# Substitutions in a nanobody directed at an AraC/XylS-type protein

The target was the HTH araC/xylS-type domain-containing protein of *Paenibacillus xylanivorans*.

Target sequence: MQYYIRDHYPEPNLSLELVSNSAGLSSSYLGKLFKGSTGQSFSEYLNHTRLEMARELLLTTKDTAAKISETVGMYNITYFSTLFKKKYGASPSAYREQASIRGVEDDLFNGNQKSEGIGDNAD

Starting nanobody, numbered sequentially along the chain: QVQLQESGGGLVQPGGSLRLSCAASGSIFSIQYMGWYRQAPGKQRELVAAITPRSSAAYADSVKGRFTISRDNAKNTVYLQMNSLKPEDTAVYYCTAKDRLTGVRYWGQGTQVTVSS

Predicted structure:
């Protein structure tokens, strides 16, 4: 089940019912089994999976928050931003900016130390 | 690819002011920050000031309160206003941009700032 979510999370219509029907099982049975093994509902687990990928895309791509929201299967940008902020403590754009600030601070700290260390990757 | 073009260096007396400019062009959408390094003779290149895409600025301790970095997003240009200049500020100043995705750092050609009594 968890591997299925990992491979299919971008599909906007992904639901416990869709998965149950394709496996020939009742959604009530699979829902109980899933919650028993993971401690989370299917929809909670799916949302967390989508948000974790969105965080990674914010840090590793140039895509807008709106594009990333769609990429991870969350087509309501307002809802996406609300859940992202709830999970990570900042809006998607603010989260990316915080990473930029840390990069500046790291370069100031390392680049401004006296000659003892290896310089940055300049040239 | 990112290209950086500096201007505004020169010779100035102690206590004077200069304003450096750096225009960026090319693939700038993944830039983590733009800023200024400087290198004095016989010293390592050091980061002086940096500014993020949302205009958060940071400074080396040696220039805080004297230098101000700013940006004009419409022109993709970063400015370094240098006030109360000291002989210790004499260096070649390099505009820099760092790409968040690749980690690659881009450099301008450098502009000489000389503070001479």
């Amino acid at each position: 089940m968890q591997y299925y979510i990992r491979d299919h999370y971008p599909e906007p219509n992904l639901s416990l019912e869709l998965v149950s029907n394709s496996a020939g099982l009742s959604s009530s049975y699979l829902g109980k089994l899933f919650k028993g093994s993971t401690g989370q509902s299917f929809s909670e687990y799916l949302n967390h999976t989508r948000l974790e990928m969105a965080r990674e895309l914010l840090l590793t791509t140039k895509d807008t928050a709106a594009k990333i929201s769609e990429t991870v299967g969350m087509y309501n940008i307002t809802y996406f931003s609300t859940l992202f902020k709830k999970k990570y403590g900042a809006s998607p754009s603010a989260y990316r900016e915080q990473a930029s600030i840390r990069g500046v601070e790291d370069d100031l700290f390392n680049g401004n130390q006296k000659s003892e260390g290896i310089g940055d990757n300049a040239d | 690819q990112v290209q950086l073009q500096e201007s505004g260096g020169g010779l100035v007396q102690p206590g004077g002011s200069l304003r450096l400019s750096c225009a960026a062009s090319g693939s700038i959408f993944s830039i983590q920050y733009m800023g200024w390094y400087r290198q004095a003779p016989g010293k390592q290149r050091e980061l002086v000031a940096a500014i993020t895409p949302r205009s958060s600025a940071a400074y080396a301790d040696s220039v805080k309160g004297r230098f101000t970095i700013s940006r004009d997003n419409a022109k993709n240009t970063v400015y370094l206003q240098m006030n109360s200049l000291k002989p210790e500020d004499t260096a070649v100043y390099y505009c820099t941009a760092k790409d968040r995705l690749t980690g690659v750092r881009y450099w301008g050609q450098g502009t000489q700032v000389t503070v001479s009594s």

All structures and binding outcomes were predicted computationally, and none was measured.

## F to L at position 29, L to T at 101 and R to L at 105

These substitutions left the nanobody a stronger predicted binder, and the mutant became the template, the best design so far. Binder positions 29 and 101, previously packed against target K62 and T60/T61 respectively, now only grazed them, and position 105 lost its salt bridge to target D107. Binder R100 exchanged a hydrogen bond to the target's T61 backbone for one to S100. These changes, mostly losses, did not explain the improvement.

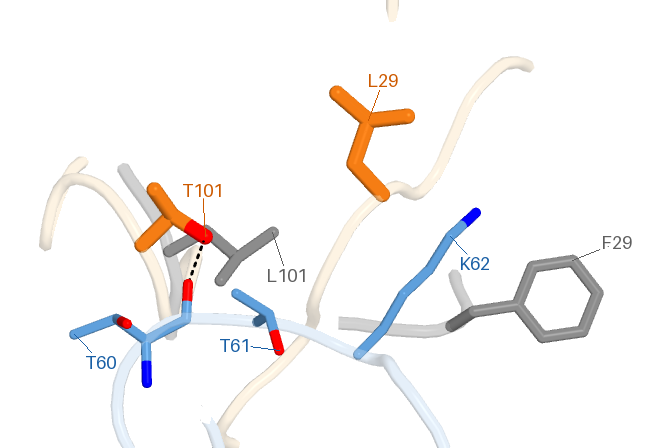
L to T at 101 and F to L at 29 near target T60, T61 and K62, with old side chains gray, new ones orange and target residues blue. Here and below, any dashes link polar atoms that lie close in one sampled model; the description keeps to bonds found in a majority of the models.

## A to G at position 50 and R to K at 54

Relative to the template, this pair raised predicted affinity and was carried forward. Binder K54 packed against target E97 as arginine had, keeping a positive charge beside the acid. Without its methyl group, position 50 largely withdrew from target V104, while binder Y33 gained contact with target G103. The surfaces may have settled together differently, but neither substitution was tested alone.

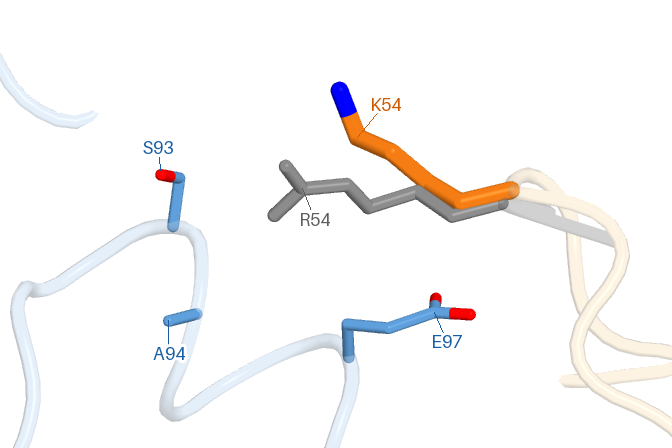
R to K at 54 near target S93, A94 and E97.

## K to V at position 54 and R to K at 100

As a result of these substitutions, much predicted affinity was lost, and no reliable binding mode emerged. In the template, K54 lay against target E97, while R100 packed against target L59, T60 and R96 and hydrogen-bonded to S100. Valine removed a complementary charge, and lysine lacked arginine's broad guanidinium group; either could have mattered.

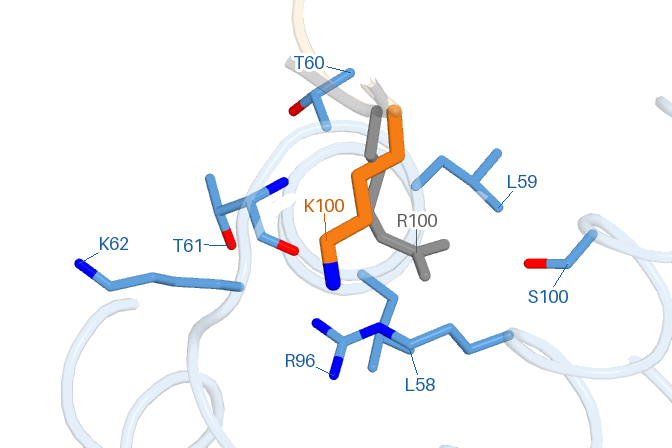
R to K at 100, overlaid on the template's pose, near target L59, T60, R96 and S100.

## Y to F at position 33 and A to F at 57

The two phenylalanines left a far weaker predicted binder that could not be placed confidently. Binder Y33 had covered target G103, V104 and D107 and hydrogen-bonded to the aspartate, so its hydroxyl was a plausible loss. Alternatively, a ring may have been too bulky where binder A57 had only brushed target I101.

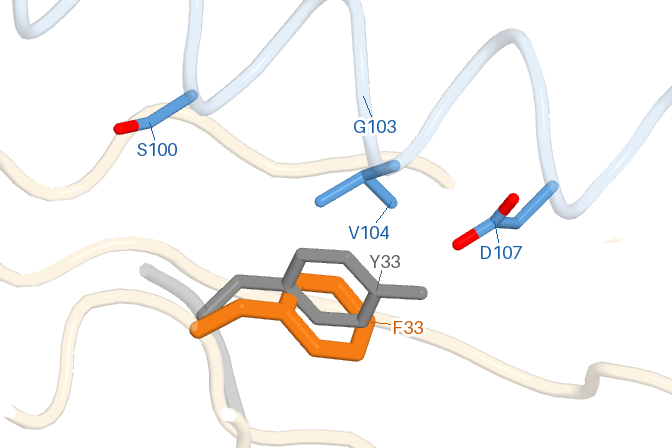
Y to F at 33, overlaid on the template's pose, near target G103, V104 and D107.

## K to H at position 54 and T to L at 101

Compared with the template, this mutant had lower predicted affinity. Binder H54 still packed against target E97, although histidine is usually uncharged. Binder T101, which in this template hydrogen-bonded to the target's T60 backbone, gave way to a leucine that merely packed there. Weaker polar interactions at either site could account for the decline.

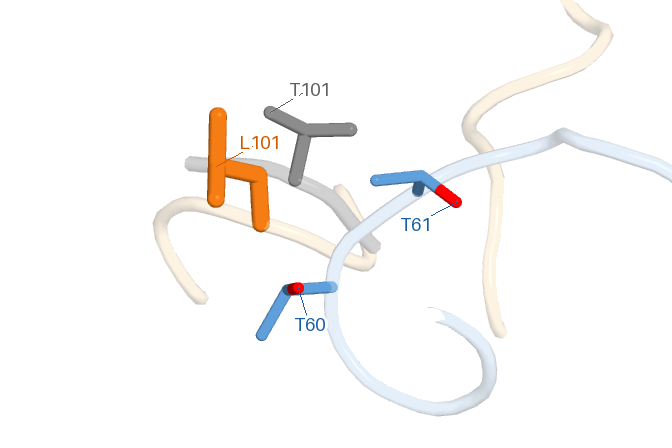
T to L at 101 near target T60 and T61.

## L to W at position 29 and G to S at 50

With these substitutions, predicted affinity fell sharply and the pose became uncertain. Binder L29 and G50 had made only glancing contact with target K62 and V104, respectively. Both replacements were larger, so crowding was possible, but the contacts did not establish a cause.

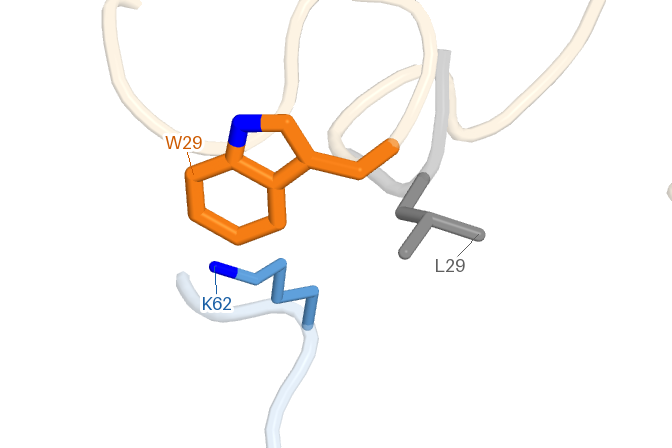
L to W at 29, overlaid on the template's pose, near target K62.

## Y to R at position 33 and S to P at 55

This pair left the nanobody a much weaker predicted binder, without a dependable pose. Arginine could in principle pair with target D107, but probably replaced the tyrosine ring poorly over G103 and V104. Binder S55 had scarcely reached target E97, though proline there may have distorted the CDR2 loop.

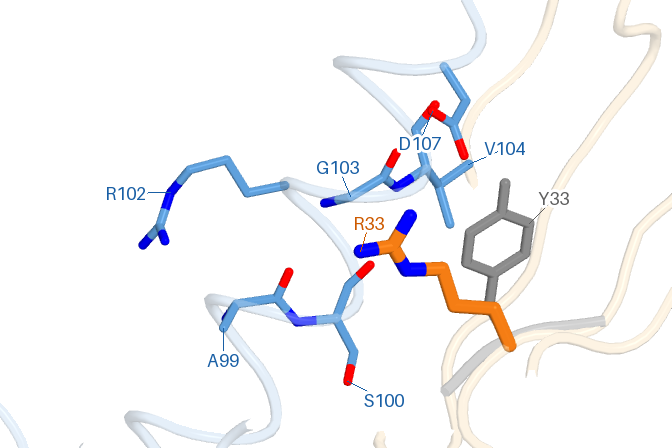
Y to R at 33, overlaid on the template's pose, near target G103, V104 and D107.

## L to I at position 29 and T to S at 52

Against the template, these conservative substitutions lowered predicted affinity greatly and gave no trustworthy complex. Binder T52 had hydrogen-bonded to target E97 while packing against E97, S100 and I101. Serine kept the hydroxyl but lacked the methyl group that may have seated it. Binder L29 had hardly contacted target K62, yet an effect of isoleucine could not be excluded.

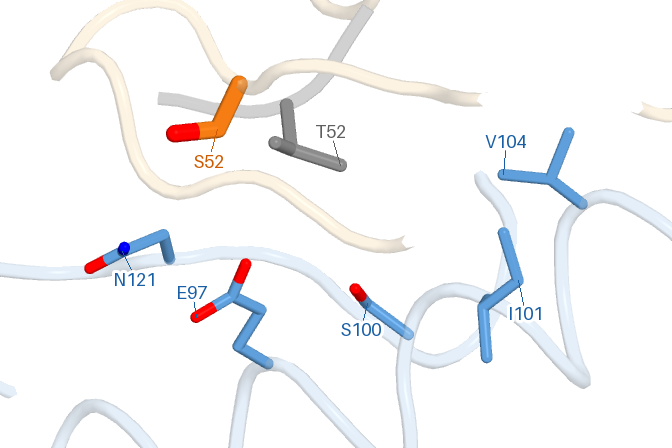
T to S at 52 near target E97, S100 and I101.

## S to H at position 30, S to V at 55 and A to I at 57

As a result of these three substitutions, computed affinity dropped steeply, and the binding mode was unresolved. The small original residues had only skimmed target K62, E97 and I101, respectively. With little direct contact to lose, the mutant may have suffered from added bulk or altered loop shape.

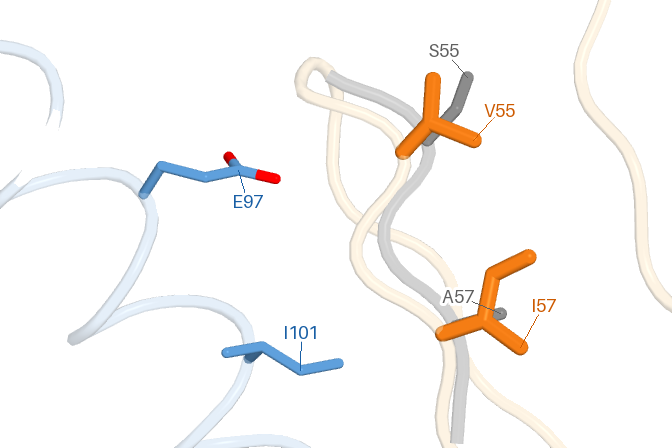
A to I at 57 and S to V at 55, overlaid on the template's pose, near target E97 and I101.

## S to A at position 30 and A to V at 58

These substitutions left a stronger predicted binder, which became the template. Binder A58 had scarcely reached the target helix, whereas V58 packed against its V104 and L108, a hydrophobic pair one turn apart. Binder A30 packed against target T61 and K62, where serine had only grazed K62. Binder Q32 also gained a hydrogen bond to the target's A99 backbone and recovered one from its own backbone to target S100. Better packing at either site may have contributed.

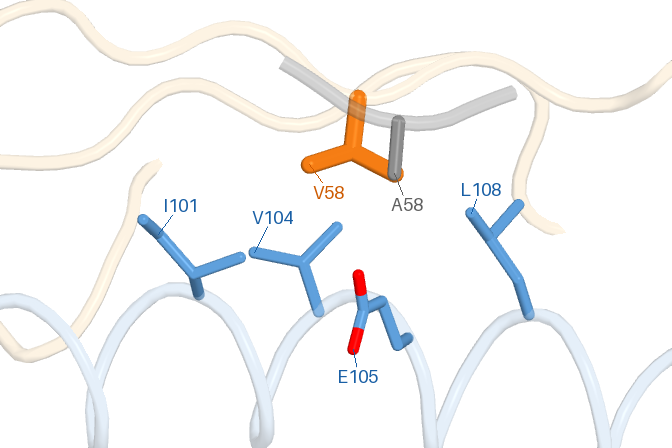
A to V at 58 near target I101, V104, E105 and L108.

## K to R at position 54, V to A at 58 and T to L at 101

Relative to the template, these reversions lowered predicted affinity greatly. Binder R54 added a hydrogen bond to target S93, but A58 gave up close packing against target V104 and L108. Binder L101 and Q32 lacked the template's hydrogen bonds to the target backbone at T60 and A99. The losses apparently outweighed the new bond.

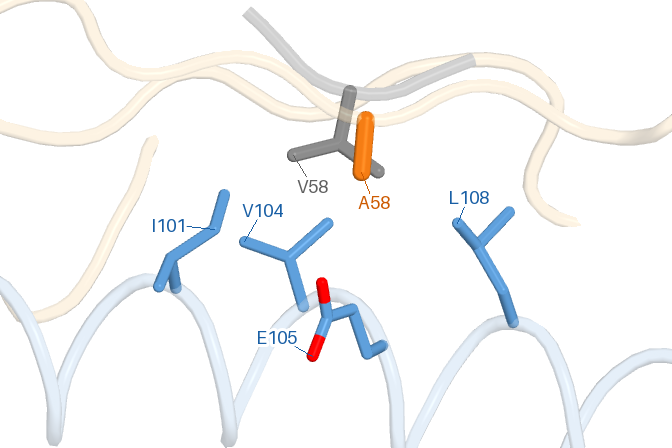
V to A at 58 near target I101, V104, E105 and L108.

## S to P at position 56, Y to L at 59 and R to G at 100

This combination cost much of the predicted affinity and yielded no reliable placement. Proline could not reproduce the hydrogen bond from binder S56 to target E97, and glycine removed a side chain that had spanned target L59, T60, T61 and R96. Any relief of repulsion from target R96 apparently did not compensate. Binder Y59 had only brushed target L108.

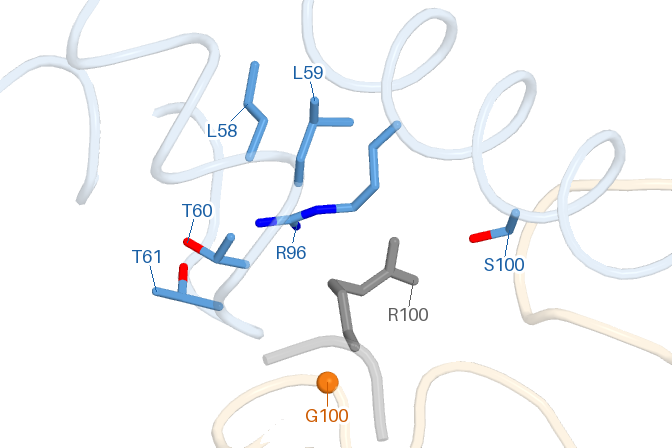
R to G at 100, overlaid on the template's pose, near target L59, T60, T61 and R96.

## T to S at position 52 and S to G at 56

Trimming these side chains left a far weaker predicted binder with an uncertain pose. Both original residues had hydrogen-bonded to target E97 and packed against I101. A second loss involving serine at binder position 52 suggested a role for threonine's methyl group, although glycine also removed a hydroxyl and may have loosened the loop.

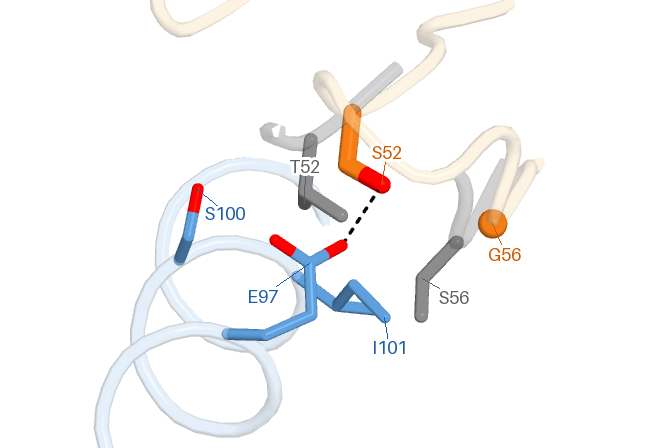
T to S at 52 and S to G at 56 near target E97, S100 and I101.

## Y to K at position 33 and Y to N at 59

Compared with the template, modelled affinity was much lower, and no convincing complex formed. Like arginine, lysine at binder position 33 offered target D107 a positive charge but no ring to cover the helix. Binder Y59 had little contact with target L108, though it may have supported the nanobody's own fold.

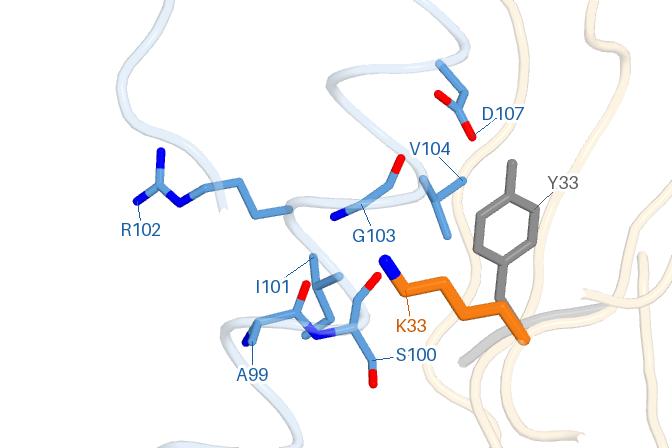
Y to K at 33, overlaid on the template's pose, near target G103, V104 and D107.

## Q to R at position 32, V to Y at 58 and R to Y at 100

As a result of these substitutions, predicted affinity fell heavily, and the binder's placement was doubtful. Three sets of contacts were at stake: the hydrogen bonds of Q32 to target A99 and S100, the packing of V58 against target V104 and L108, and the reach of R100 across target L59 to T61. Their contributions could not be separated.

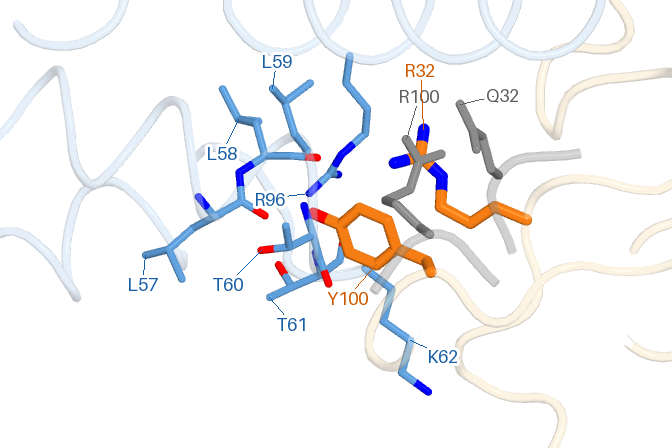
R to Y at 100 and Q to R at 32, overlaid on the template's pose, near target L59, T60, T61 and R96.

## Y to R at position 33 and T to R at 52

The two arginines left a far weaker predicted binder with no well-defined pose. Although the original residues had hydrogen-bonded to acidic target D107 and E97, both had also packed against the helix. Long, flexible cations probably could not reproduce that fit.

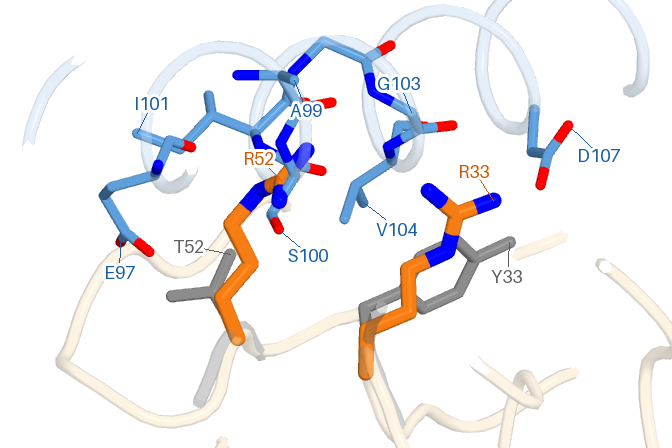
T to R at 52 and Y to R at 33, overlaid on the template's pose, near target E97, I101, V104 and D107.

## The final design and what the predictions favored

The best design carried F to L at position 29, S to A at 30, A to G at 50, R to K at 54, A to V at 58, L to T at 101 and R to L at 105. It was predicted to bind far better than the starting nanobody, with moderate confidence in its interface.

Final sequence: QVQLQESGGGLVQPGGSLRLSCAASGSILAIQYMGWYRQAPGKQRELVAGITPKSSAVYADSVKGRFTISRDNAKNTVYLQMNSLKPEDTAVYYCTAKDRTTGVLYWGQGTQVTVSS

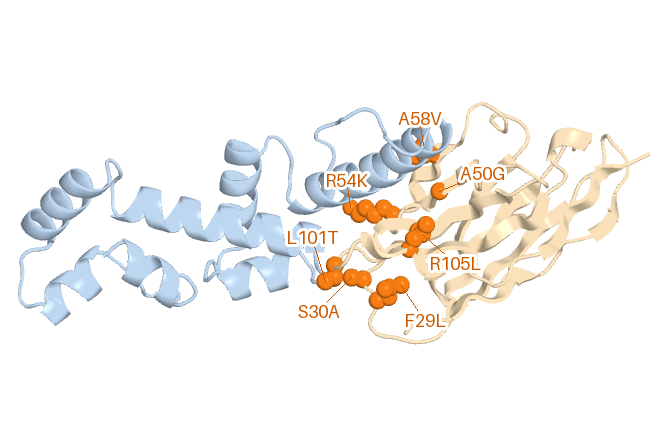
The final complex, with the target pale blue, the binder pale orange and side chains that differ from the start as orange spheres.

The predictions favored a binder fitted closely along the target helix from E97 to L108. Target E97 was met by small hydroxyl-bearing residues, binder T52 and S56, with K54 alongside. Target D107 was met by the hydrogen-bonding aromatic Y33 and a salt bridge from binder K98. Aliphatic binder residues covered the hydrophobic stretch, V58 at target V104 and L108 and framework L47 at L108, while binder Q32 bonded to target A99 and S100. On the neighboring target segment, L59 to K62, the favored binder residues were a long arginine at 100, a polar threonine at 101 and a small alanine at 30.

The predictions disfavored mutants that replaced binder Y33, T52, S56 or R100, even conservatively, put proline at 55 or 56, or added bulk at 57. Because substitutions always came in groups, these preferences remained inferences about individual positions.